# Shaping a minibinder against flavodoxin

The target is a flavodoxin from Eubacteriales, possibly one domain of the full protein: MNRVVYVSRGGNTKKLADAIAKGAGAPAVSVEHFDPSESVDTLYVGASIYAGAIDGRLRRFLAGLKPSQVKCVVVFGTSAGKKTALPEIKSILEPKGIGVSNDEFHCRGSFLFANRGRPDGEDLRQAEAFAERTCREQK

The starting design is a 94-residue minibinder: SKEGLLRKIRSLRENLEIIKRQRDLDEKLRMFKELNRELVAFLLFLEEEGNSDEEVREEFMSLVDDFKRFMREFRAELRRNGMHDSFFDGQENQ

The binder rests its second and third helices and its tail against the target's loops. Binder F32, N36, M71, F87 and F88 surround target F113, while binder L39, V40, L43, F60, V64, F67 and K68 cover target F111 and L112. Binder L43, L46, E47, R57 and M61 meet a second patch, target I49 to A51.

All structures and effects here are computed: a model's assessment of the interface decides each outcome, with no experiment behind it. The working design is the best so far, and residues belong to the binder unless marked as the target's.

## 1. Positions 36 and 87

With N to F at position 36 and F to Y at position 87, the binder is predicted to bind less avidly. Both original residues lie against target F113. Extra bulk may crowd that ring, but the variant cannot be placed reliably, and neither mutation can be singled out.

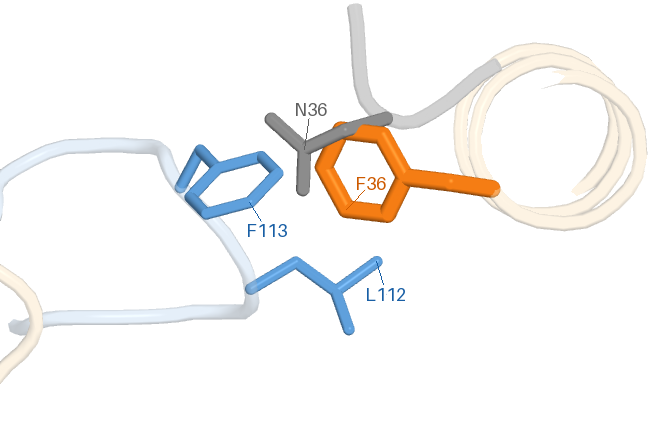
N to F at position 36 beside target L112 and F113, with the old side chain gray, the new one orange and target residues blue. Dashes in these pictures mark polar contacts in a single prediction; some don't hold up in repeat predictions, and the text doesn't count them.

## 2. Position 94

In the model, Q to R at position 94 likely leaves complex formation unaffected. The terminal glutamine only grazes target S110, and arginine finds no lasting partner, so there seems little to lose.

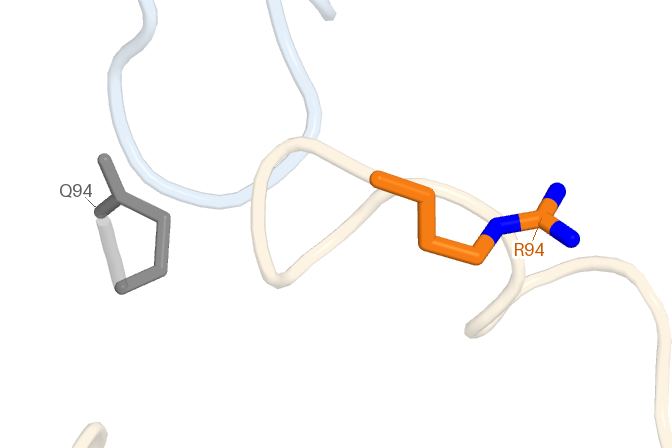
Q to R at position 94, with the old binder overlaid on the new pose and no target residue near enough to draw.

## 3. Positions 47 and 91

The variant with E to M at position 47 and Q to N at position 91 is a weaker predicted binder. E47 rests on target I49, whereas Q91 only brushes target R116. That makes position 47 the likelier cause, although the new contacts are uncertain.

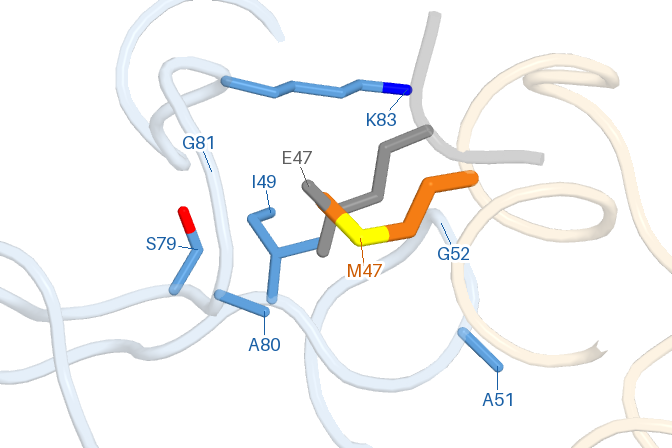
E to M at position 47 near target I49, A51 and K83.

## 4. Position 93

With N to Y at position 93 in place, the binder's grip is expected to hold. Asparagine touches target G10, while tyrosine settles on nothing. This tail contact appears dispensable.

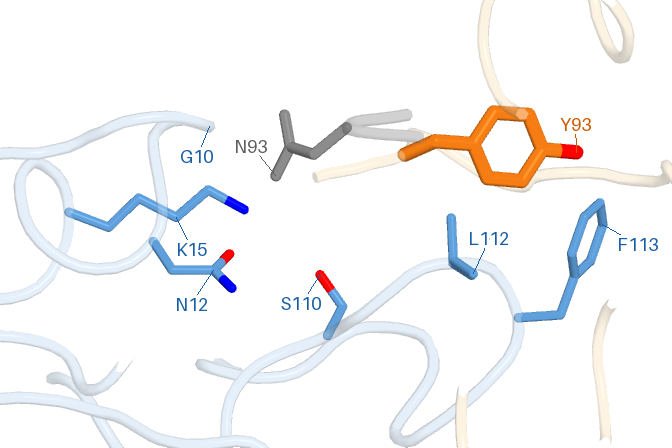
N to Y at position 93 near target G10, N12 and K15.

## 5. Positions 47 and 64

From what the model says, E to K at position 47 with V to S at position 64 likely diminishes binding greatly. No dependable arrangement emerges. One mutation reverses a charge beside target I49, and the other gives target F111 a small polar neighbor in place of a hydrophobic one. Either could be costly.

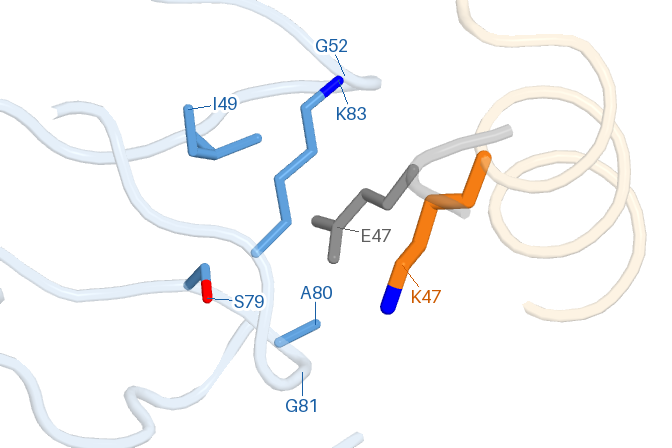
E to K at position 47 near target I49, G52 and K83.

## 6. Positions 87 and 94

With F to W at position 87 and Q to F at position 94, the binder is predicted to bind much as before. Tryptophan keeps the packing against target F113 and the backbone hydrogen bond to target R116. F94 reaches target L112, without evident benefit.

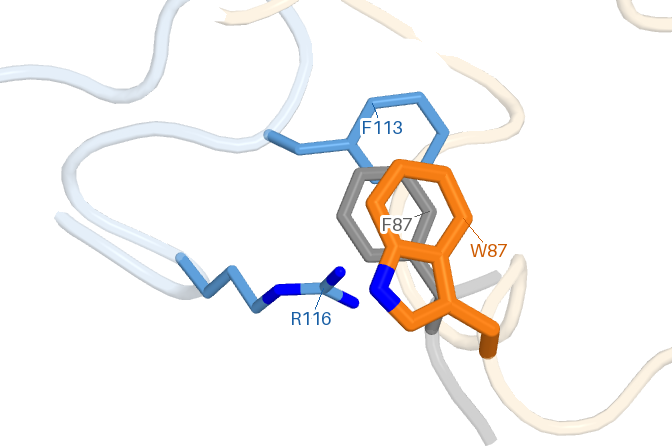
F to W at position 87 beside target F113 and R116.

## 7. Positions 51 and 57

As modelled, N to H at position 51 with R to E at position 57 likely leaves complex formation unchanged. Residue 51 stays at the fringe. Glutamate still touches target A51 and removes a positive charge near target R59, suggesting that this repulsion is not a major limitation.

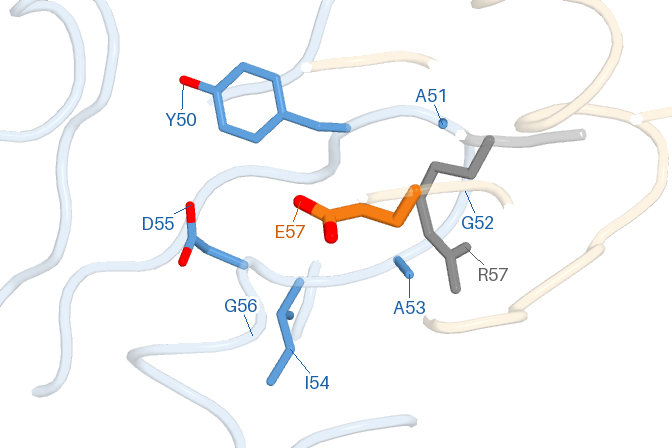
R to E at position 57 along target Y50 to G56.

## 8. Position 94

As a variant of the working design, Q to Y at position 94 is predicted to be equally effective. Tyrosine skims target F111 and L112 as well as S110, and R57 no longer sits near target R59. Neither difference appears to matter.

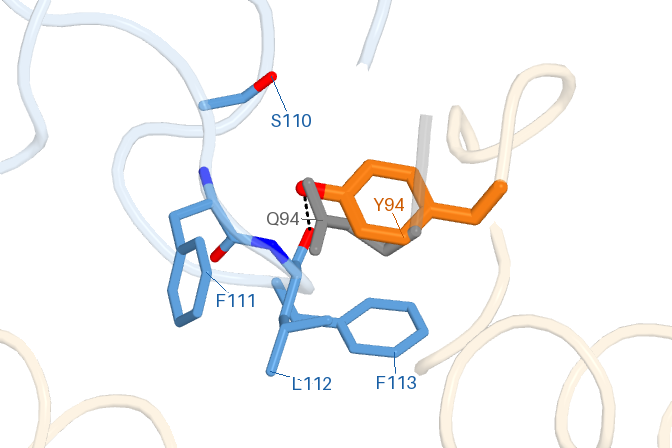
Q to Y at position 94 near target S110 to F113.

## 9. Positions 36 and 57

Given N to Y at position 36 and R to Y at position 57, the binder's hold is expected to loosen. The original residues contact target F113 and A51 respectively, and the variant's placement is unresolved. As in variant 1, a ring at position 36 may be too bulky, though it is not tested alone.

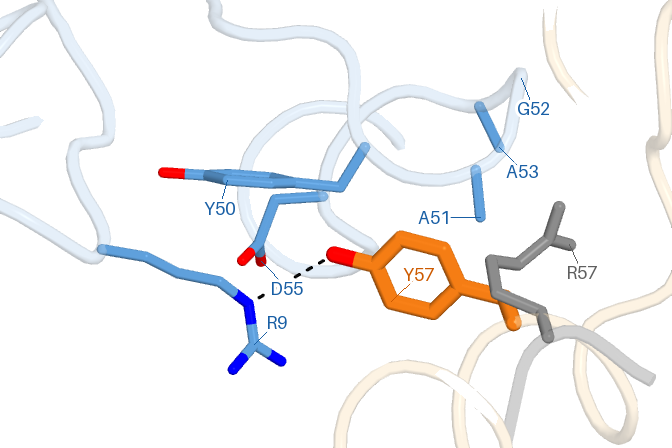
R to Y at position 57 near target R9, Y50 and A51.

## 10. Position 61

According to the model, M to R at position 61 likely enhances binding. Arginine keeps methionine's contact with target Y50 and also lies against target R9, despite their like charges. F60 now reaches target Y50, and S52 hydrogen-bonds to the backbone of target A51. These gains plausibly outweigh the repulsion. R61 enters the working design as the first change from the start.

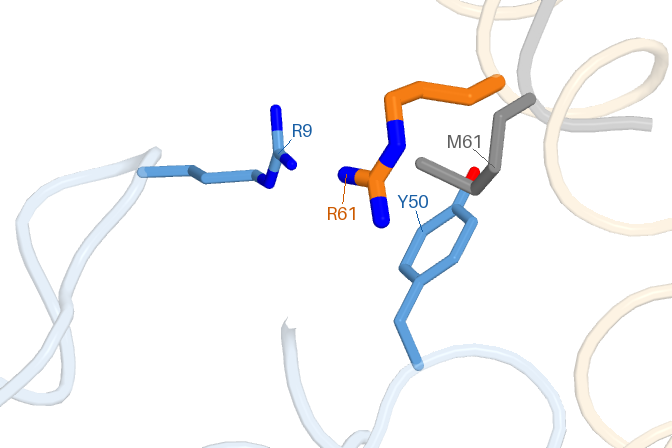
M to R at position 61 beside target R9 and Y50.

## 11. Positions 40 and 47

With V to T at position 40 and E to R at position 47, the binder is expected to bind far less avidly. In the working design, E47 now hydrogen-bonds to the backbone of target A51, and V40 touches target F111 and A114. The new geometry is uncertain, but arginine cannot replace glutamate as an acceptor, and threonine adds polarity to a hydrophobic contact.

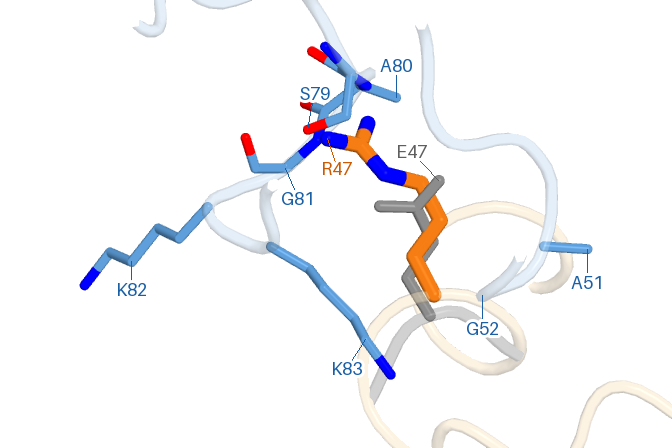
E to R at position 47, overlaid on the earlier design's pose near target A51, G52 and K83.

## 12. Positions 36 and 47

N to D at position 36 with E to F at position 47 is predicted to disfavor complex formation strongly. With no trustworthy structure, the reasons are inferred: aspartate brings a charge beside target F113, and phenylalanine cannot make the side-chain hydrogen bond to target A51.

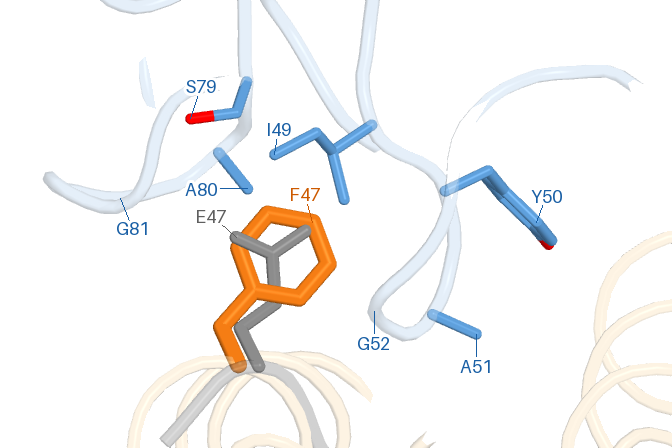
E to F at position 47 near target I49, A51 and G52.

## 13. Position 91

The variant with Q to R at position 91 is an equally effective binder in the model. Arginine gives up contact with target F113 and only brushes target G117. The other residues around that ring presumably suffice.

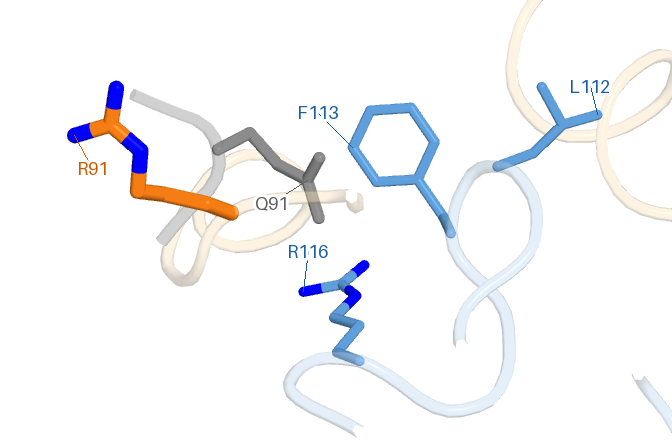
Q to R at position 91 near target L112, F113 and R116.

## 14. Positions 47 and 50

Provided E to D at position 47 and G to N at position 50 are present, the binder's hold is predicted to tighten greatly. Aspartate hydrogen-bonds to the backbone of target G52 as well as A51, and lies against target I49 and K83. N50 hydrogen-bonds to target K83, which glycine scarcely reached.

N51 replaces S52 in bonding to target A51, and R57 gains bonds to the backbone of target Y50 and A53. The shorter acid may let this loop nestle closer, but the credit belongs to the pair. Both mutations are carried forward.

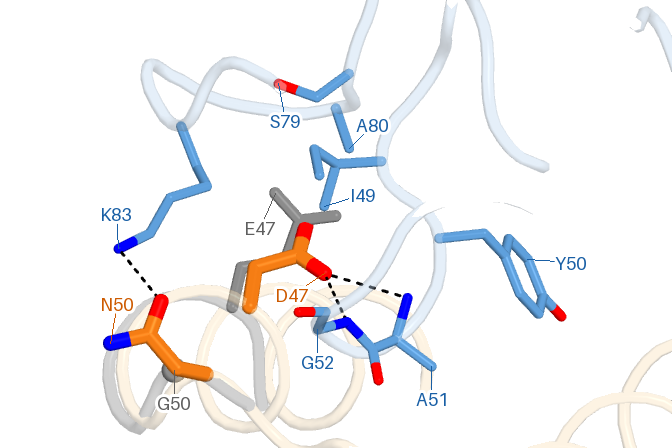
E to D at position 47 and G to N at position 50 beside target I49, A51, G52 and K83.

## 15. Positions 61 and 89

From what the model says, R to M at position 61 with D to R at position 89 likely diminishes binding. Residue 89 keeps its backbone bond to target R116. Methionine, however, loses target R9 and Y50, and R57 lets go of target A53 and I54. Together with variant 10, this points to the loss of R61.

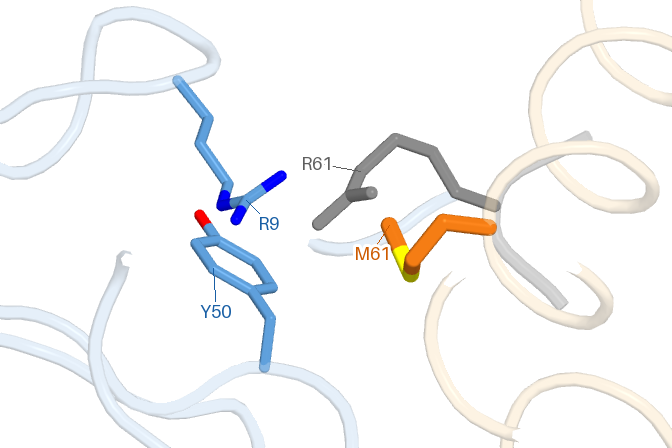
R to M at position 61 near target R9 and Y50.

## 16. Positions 43 and 75

With L to M at position 43 and R to L at position 75, the binder is predicted to bind more avidly. Methionine touches target Y50, A51 and F111 just as leucine does, and residue 75 has no stable target contact in either form. The contacts do not explain the gain. Both mutations join the working design.

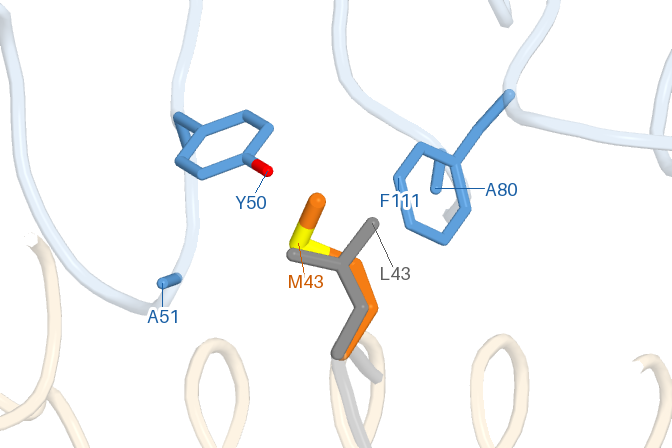
L to M at position 43 among target Y50, A51, A80 and F111.

## 17. Positions 86 and 91

S to K at position 86 with Q to V at position 91 is expected to disfavor complex formation. Valine still meets target F113, but F88 no longer does. Lysine loses serine's light touch on target R116, and the backbone bonds from F87 and D89 to that arginine disappear. Charge repulsion or valine's branching may shift the tail.

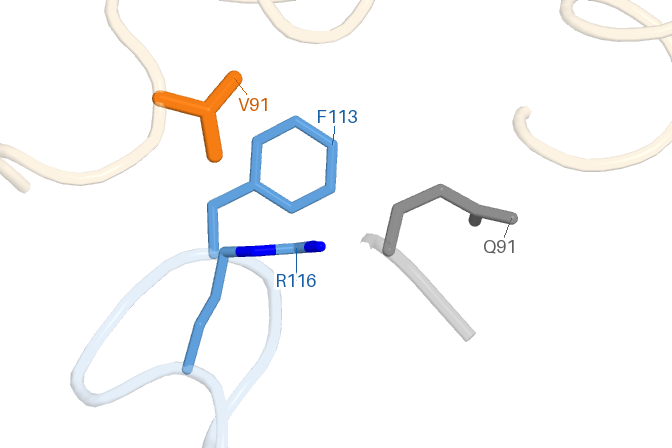
Q to V at position 91 near target F113 and R116, with the old binder overlaid on the new pose.

## 18. Positions 57 and 94

The variant with R to K at position 57 and Q to Y at position 94 is a weaker predicted binder. Arginine bonds to the backbone of target Y50, A53 and I54, whereas lysine retains only the last. The salt bridge from E54 to target R59 also goes. Residue 94 stays unengaged, so the likely cause is losing arginine's broad, multi-donor guanidinium group.

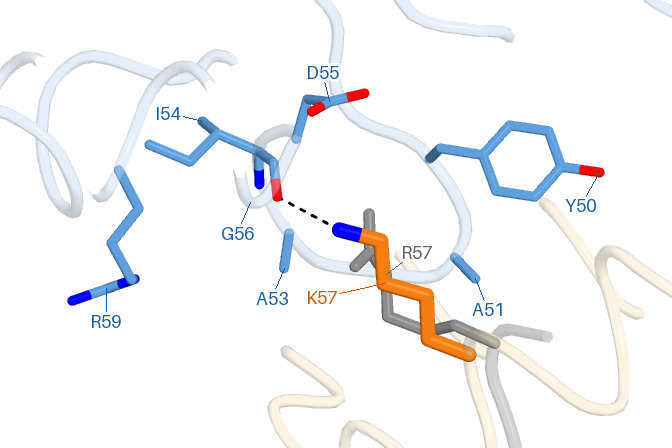
R to K at position 57 beside target Y50, A53, I54 and R59.

## 19. Position 87

With F to L at position 87 in place, the binder's grip is expected to hold. Leucine preserves the contact with target F113 and the backbone bond to target R116, so a ring seems unnecessary here. The N36 hydrogen bond to target F113 and the E54 salt bridge to target R59 drop out at no apparent cost. The working design keeps F87.

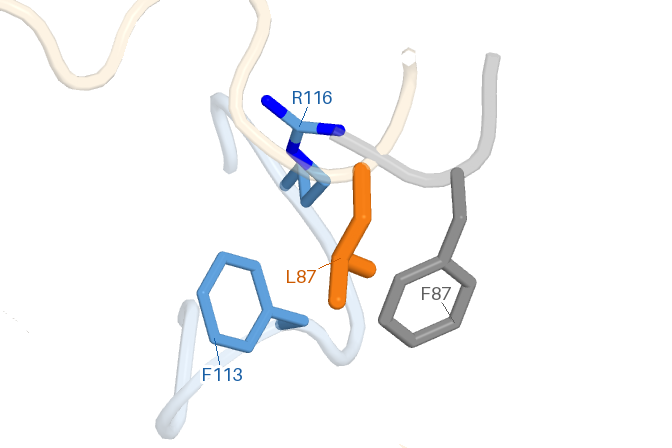
F to L at position 87 beside target F113 and R116.

## The final design and what the target wants

The best design is variant 16, which carries M43, D47, N50, R61 and L75. Its interface is modelled with confidence, and it is predicted to bind far better than the start.

Its sequence is: SKEGLLRKIRSLRENLEIIKRQRDLDEKLRMFKELNRELVAFMLFLDEENNSDEEVREEFRSLVDDFKRFMREFLAELRRNGMHDSFFDGQENQ

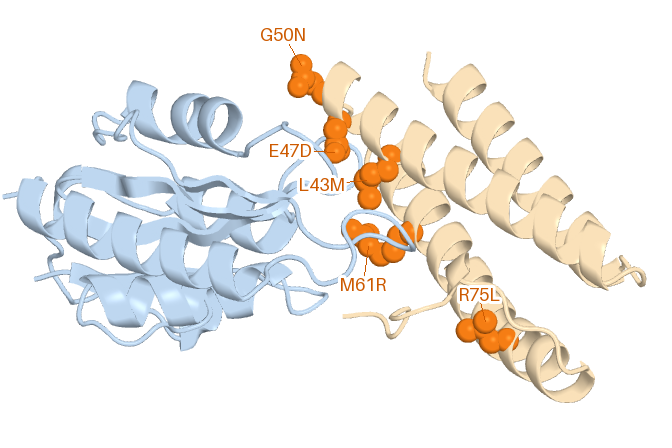
The final complex, with the target pale blue, the binder pale orange and side chains that differ from the start as orange spheres.

The predictions favor hydrogen-bonding partners for the exposed backbone of target Y50 to I54: a short acid at position 47 and arginine rather than lysine at 57. Beside them, they favor N50 reaching target K83 and R61 lying against target R9 and Y50. D47 and N50 are supported only as a pair, as are M43 and L75. A nearby like charge is not reason enough to remove a well-connected arginine.

The favored designs also keep a largely hydrophobic cover over target F111 to F113, including V40, M43, F60, V64 and F88, with a compact, neutral asparagine at 36. Position 87 accepts phenylalanine, tryptophan or leucine, and mutations at 93 and 94 offer no predicted gain.

On the evidence of paired mutations, the predictions argue against hydrophobic or positive residues at 47, rings or an acid at 36, polar replacements at 40 and 64, and tail changes that break the backbone bonds to target R116.